Variants of an antibody Fv against ribosomal protein uL14c

The target was large ribosomal subunit protein uL14c from Helicosporidium sp. subsp. Simulium jonesii.

Target sequence: MIQAQTILQVADNTGAKEIMCIRVLRGSSKKGARVGDIIVAVVKKTKKQTSVKKSEIVRAVIVRTRTTIHRANGMHLKFNENAAVLVTKELHPKGTRLFGPIPYECSEAGLNSIISLAPYII

Starting Fv, numbered sequentially along each chain: VH: EVQLVQSGAEVKKPGESLKISCKGSGYTLTKYGIGWVRQMPGKGLEWMGIIFPDRGRIRYSPSFQGQVTISADKSITTAYLQWSSLKASDTAMYYCARRDIRNRLDYWGQGTLVTVSS VL: DIVMTQTPLSSPVTLGQPASISCRSSQSLGPEIGRALLSWLQQRPGQPPRLLIYDGSNRASGVPDRFSGSGAGTDFTLKISRVEAEDVGVYYCMQYFSTTYTFGGGTKVEIK

Predicted structure:
């Protein structure tokens, strides 16, 4: 579960590399945020010469977690990373490309702009 | 072939309960939602809500929250829309539609006409 | 909720002539052509709605190429290049950007 101070990798081409969760904006669990939840975060690392700056406050959608996702068909899904995608207040992706697989739980959470840019949906 | 087959037309009185069905077939059910759309006589389309049957996750349109119940059976093949107490204003055509993995409503049921009159 | 405004309400058209239907959203559905989260639906008389166009401009399977969608952001257009008798019905735009889907008010296409 993603909580305050959790570090996430950025899975888009905005130039941000790492963000740290400040708080959960839209979450469904008392234990923290999961895939499809929206967080407020601070940018911790960036590529050189990027429009997204270190210490900038951003909104992000969680797209992968190390925590196991349980599906009713008996499938268990987890990732080797916690990853998020940067979004505007209106939930438009800030980047133009997403990296890596996106779980379909994002679609069920109503993050349709994220799904539209996903290279793979698992 | 993908099909969504809805239960037959209903004629009811105000205050009666009703449960209508939508049975999906011809596709892998695990990644698709079933949404419900109302069309009042001579009017446009209104989103009511959606269920993802394999997970039981339900999302209602705010206008319909608390007004109807969306559910699905254990086999995940049939979604339901139900009222505990019908009103005359519930008279409408009700469609189910499949929500694909990219969130489009790609297949639609034939519709269930519900008539509520005293 | 995202408000969808459709014009015109009615479009009487001579057979073989073009028809054009406009849809405007209260907020952006996507900045790029072909990636906007907007569909066009056709409802023939007495029939359920049918998906015609998705993502603003892509034709669904089995839809004739006389149907085309265009637009991005907040302004979208459905065009029928040569209206045929079977094209009579009501056309709706629909946004699927938000968790609550909303529809335009519909445009009735009819033969005059």

All structures and binding outcomes reported here were computed, not measured.

For VH R57E, in CDR-H2, the predicted change in binding was a large decrease from the starting design, which served as the reference. The arginine had only grazed target E108, and the mutant could not be placed reliably on the target. A glutamate so near E108 may have been repelled by it. The change was discarded.

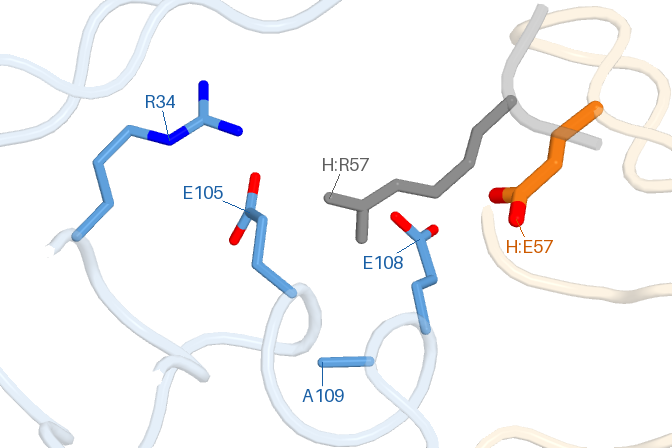
VH R57E with target R34, E105, E108 and A109, the old side chain in gray, the new one in orange and the target residues in blue. Throughout, dashed lines are the polar contacts of just the one model drawn; a bond that most other predictions lack is treated as absent in the text.

With VH R57G and R99K plus VL R35V and Y96I, the complex was predicted to form far less readily. VH R57 and R99 had lightly touched target E108, VL R35 had rested on target L117, and the VL Y96 backbone had hydrogen-bonded to target N112. No dependable pose emerged to show which change mattered, and the reference was retained.

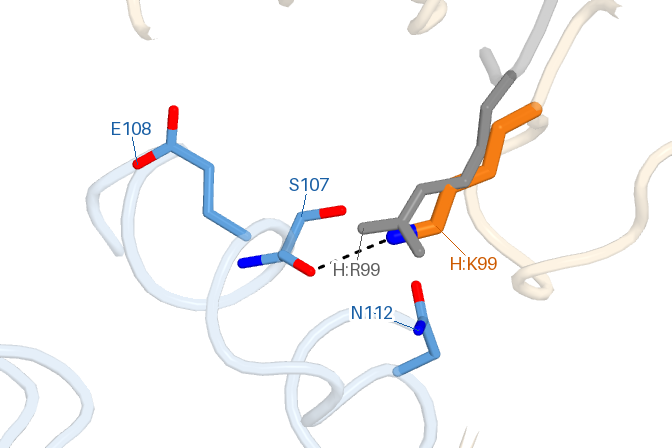
VH R99K with target S107, E108 and N112.

After VH N103G and VL F97Y, the modelled interface was far more stable. VH N103 had hydrogen-bonded to target S107 and N112, whereas the glycine only brushed N112. The ring at VL 97 kept its contact with target H92 and exchanged L91 for S113. The pose shifted: VH R99 gained a hydrogen bond to target N112, the VH I101 backbone bonded to target S107, and VL L37 reached target S116, while VH R55 moved away from the like charge of target R71. Removing the asparagine side chain may have let CDR-H3 settle more favorably, although neither change was tested alone. This mutant became the reference.

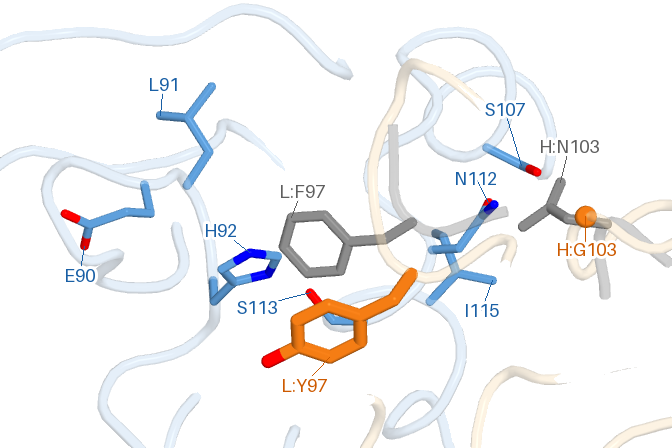
VL F97Y and VH N103G with target L91, H92, S107, N112 and S113.

What VH T30V did, in the prediction, was leave binding about as it was. The threonine had skimmed target A72 and Y104, and the valine packed against Y104. This added nonpolar contact brought no evident benefit, so the threonine stayed.

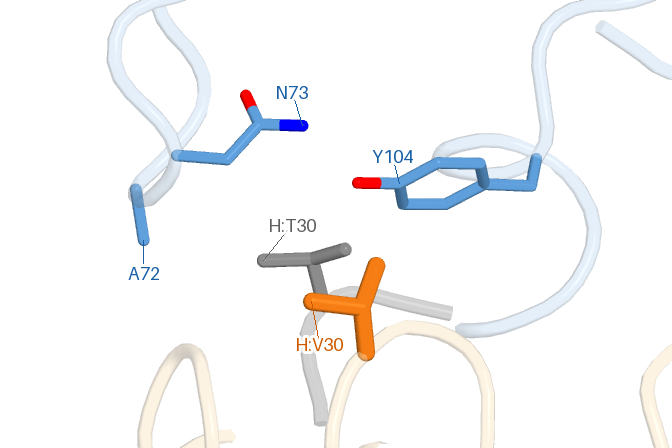
VH T30V with target A72, N73 and Y104.

The mutant combining VH F52Y and D54G with VL G56A and T99S looked level with the reference in predicted binding. Either ring at VH 52 lay against target E108, and VL 56 made no lasting contact before or after. VH G54 gave up a marginal contact with target A72, and VL S99 touched target G110 more lightly than threonine had. VH R57 gained a salt bridge to target D37 but approached the positive target R34, effects that may have cancelled. The set was not kept.

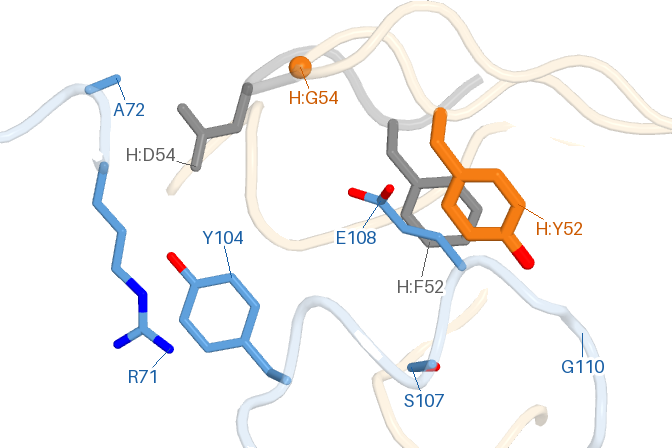
VH F52Y and D54G with target R71, A72, Y104 and E108.

For VH R99Q and I101P, both in CDR-H3, the computed change in binding was negligible. The glutamine lost the arginine's hydrogen bonds to target S107 and N112. The proline kept the backbone bond to target S107 and the packing on I121, but not that on Y104. New interactions, including a salt bridge from VH R55 to target E105, may have compensated. The reference was unchanged.

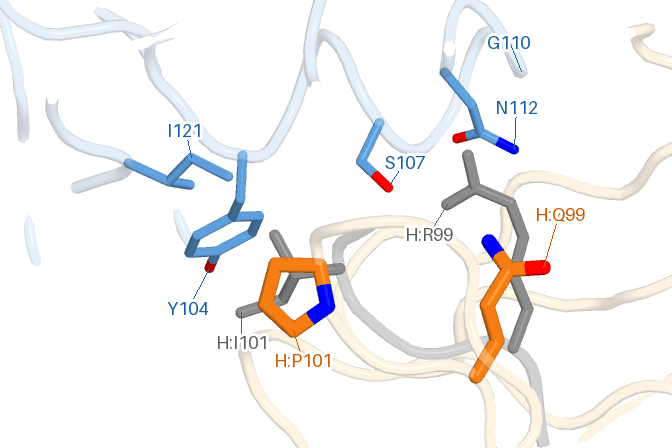
VH I101P and R99Q with target Y104, S107, N112 and I121.

When the Fv carried VH K31L and VL Y96Q, the complex was expected to form less readily. The leucine lay on target Y104 as the lysine had, and the backbone bond from VL 96 to target N112 survived. The cost may have been indirect, since VH I101 and R102 both lost their packing on target I121, and VL L37 left target S116. Neither change was adopted.

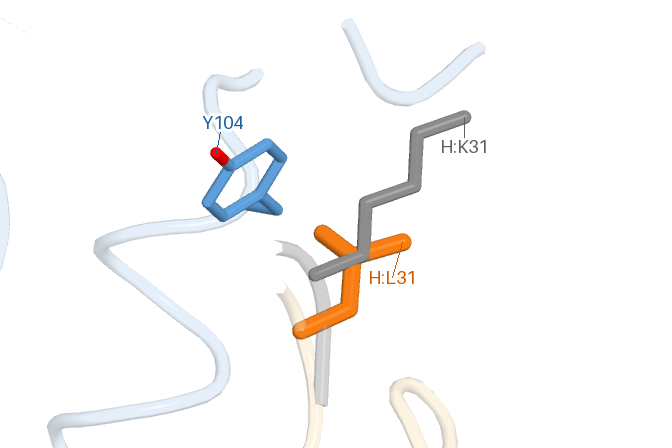
VH K31L with target Y104.

The interface after VH F52Y and I101L with VL Y96W and T99S was predicted to be much less stable. VH Y52 stayed on target E108, VL W96 added packing on target N112, and VL S99 made only glancing contacts. VH L101 still covered target Y104 and I121, but the backbone bond from this position to target S107 disappeared, as did the bond from VH R99 to the S107 backbone. Poorer anchoring at S107 was one possible cause, though the four changes could not be separated. All were set aside.

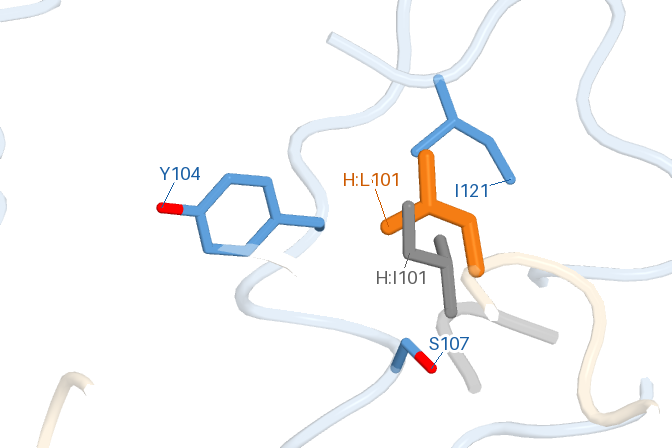
VH I101L with target Y104, S107 and I121.

The joint effect of VH R55S, R99Q, D100E and I101P was to raise predicted binding slightly. VH R55 had formed a salt bridge with target E108 while lying close to the positive target R34; the serine hydrogen-bonded to E108 without that like-charge pairing. VH Q99 lost the arginine's hydrogen bonds and, like VH E100, just reached target S107, to which the VH P101 backbone remained bonded. Elsewhere, VH T30 gained packing on target Y104, and VH R102 on target I115. Because R99Q and I101P had been neutral as a pair, the small gain probably depended on R55S, D100E or both. All four changes entered the reference.

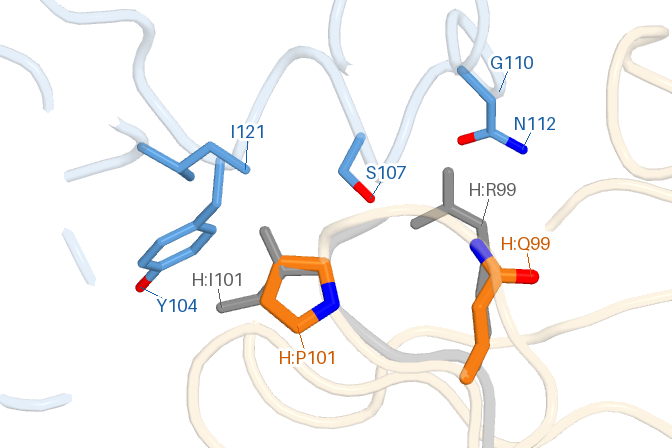
VH I101P and R99Q with target Y104, S107, G110, N112 and I121.

The mutant with VH T30Q and D54W plus VL L37H and Y96Q looked like a step backward in modelled binding. Three positions that had only packed now made hydrogen bonds: VH Q30 to target Y104, VH W54 to the target H70 backbone, and VL H37 to target S116 and the N112 backbone. VL Q96 kept its backbone bond to target N112. However, VH P101 lost its bond to target S107 and VH R102 its packing on target I115, suggesting that the additions did not make up for a disturbed CDR-H3. The reference stood.

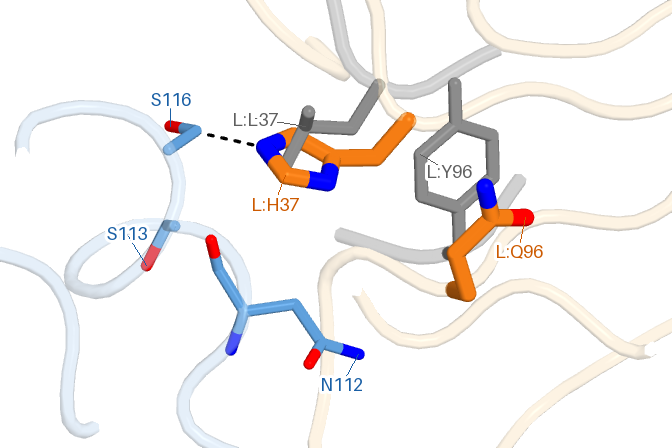
VL L37H and Y96Q with target N112, S113 and S116.

For VH D54V and P101V, the prediction was a decrease in binding. The valines preserved the packing on target A72 and the backbone bond to target S107, respectively, so the local contacts did not explain the result. Loss of the proline's rigidity or the aspartate's polarity may have contributed. Both changes were dropped.

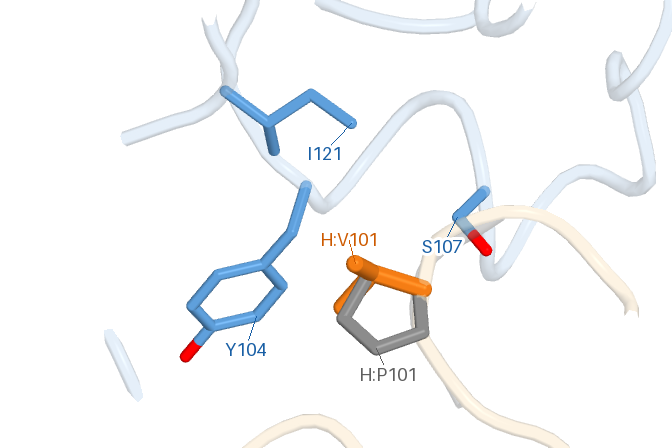
VH P101V with target Y104, S107 and I121.

With VL T99S alone, the complex was predicted to form slightly more readily. Serine sat against target G110 just as threonine had, with one methyl group fewer, and VH R59 lost its packing on target A109. These contacts gave no clear reason for the gain. The change, previously seen only in combinations that were not kept, was carried into the reference.

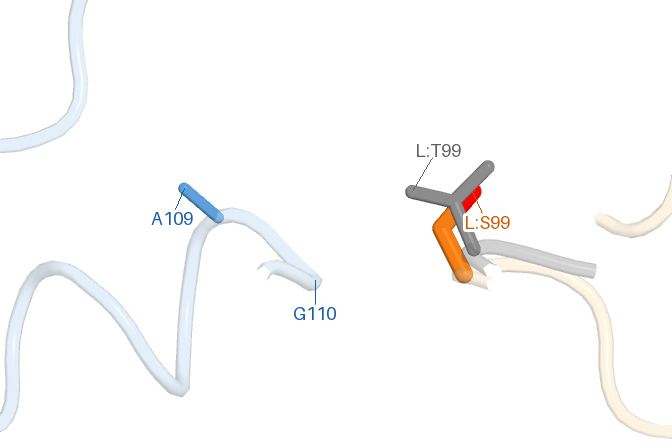
VL T99S with target A109 and G110.

Following VL S98L and Y101Q, both in CDR-L3, the computed interface was less stable. The leucine added only a faint contact with target E90. VL Y101 had hydrogen-bonded to target N112, which the shorter glutamine scarcely reached, and VL R35 lost its bond to the target S116 backbone. These polar losses plausibly contributed, although the leucine could not be excluded. Neither change was retained.

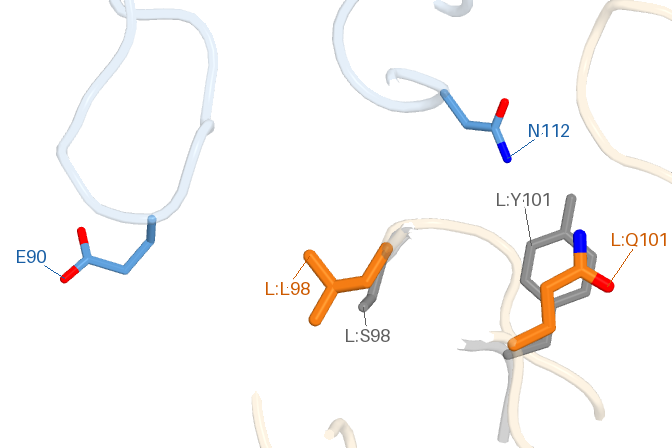
VL S98L and Y101Q with target E90 and N112.

What VH K31L, D54Y and R57Y did together with VL L37S was greatly reduce predicted binding. The Fv took a different pose. VH 31 moved from target Y104 to P93, S113 and L117; VH Y54 lay on target S116 and L117; and VH 57 left target E108 and A109 for Y104, S107, I115 and I121. VL S37 kept none of the leucine's packing on target N112 and S116. The new hydrophobic contacts apparently could not replace the earlier arrangement, and the mutant was rejected.

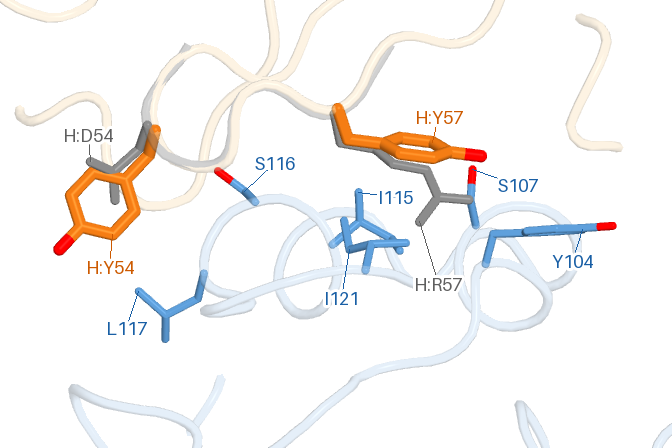
VH R57Y and D54Y, with the old binder laid onto the new pose, beside target Y104, S107, I115, S116, L117 and I121.

The VH D54V and VL Y96S mutant looked weaker than the reference in the prediction. The valine packed on target A72, which the aspartate had only brushed, and the serine kept the backbone bond to target N112. VH T30 traded packing on target Y104 for a backbone hydrogen bond, and VH R57 came near the like charge of target R26. No single cause stood out, and the reference was kept.

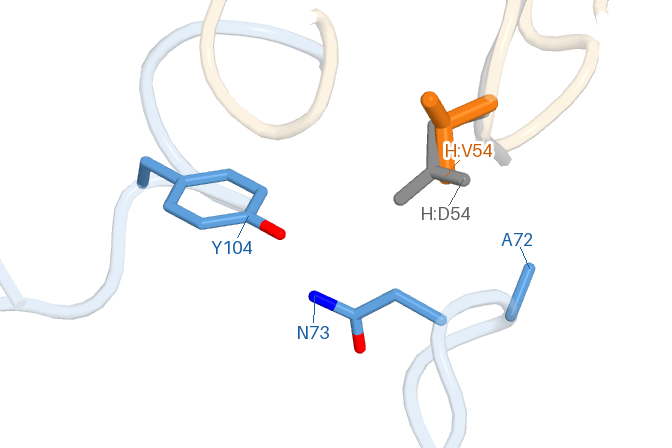
VH D54V with target A72, N73 and Y104.

The best design overall carried VH R55S, R99Q, D100E, I101P and N103G with VL F97Y and T99S. It was predicted to bind far better than the starting Fv, and its interface was modelled with confidence.

Final sequence: VH: EVQLVQSGAEVKKPGESLKISCKGSGYTLTKYGIGWVRQMPGKGLEWMGIIFPDSGRIRYSPSFQGQVTISADKSITTAYLQWSSLKASDTAMYYCARQEPRGRLDYWGQGTLVTVSS VL: DIVMTQTPLSSPVTLGQPASISCRSSQSLGPEIGRALLSWLQQRPGQPPRLLIYDGSNRASGVPDRFSGSGAGTDFTLKISRVEAEDVGVYYCMQYYSSTYTFGGGTKVEIK

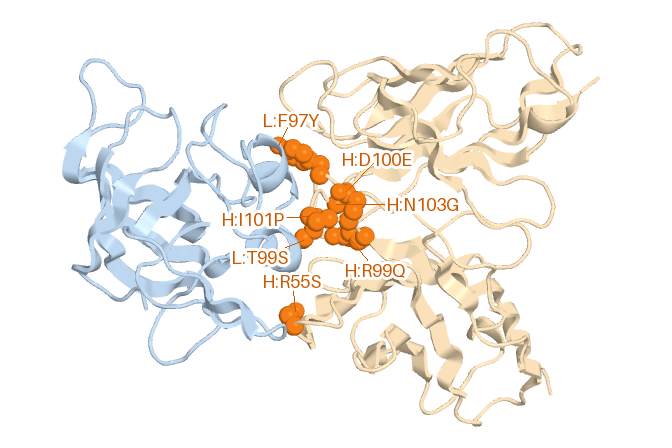
The whole final complex, with the target in pale blue, the Fv in pale orange and the side chains that differ from the start as orange spheres.

Taken together, the predictions favored a binder that gripped the largely helical target stretch from Y104 to S116. VH T30 and K31 covered target Y104, while an aromatic ring at VH 52, a small hydroxyl side chain at VH 55 and arginines at VH 57 and 59 surrounded target E108. In CDR-H3, the preferred combination had glycine at VH 103, proline at VH 101 with its backbone bonded to target S107, and arginine at VH 102 bonded to the backbone of target I115 and A118. In VL, it had leucine at 37 against target N112 and S116, tyrosines at 96 and 101 bonded to target N112, tyrosine at 97 on target H92 and S113, and a small serine at 99 against target G110.

The predictions argued most directly against an acidic residue at VH 57. Every mutant that replaced VL Y96 or L37, or put a hydrophobic or aromatic side chain at VH 54, also fared worse, although those changes always came with others. Extra contacts alone were a poor guide, and the favored designs mostly used smaller side chains while preserving hydrogen bonds to target S107 and N112.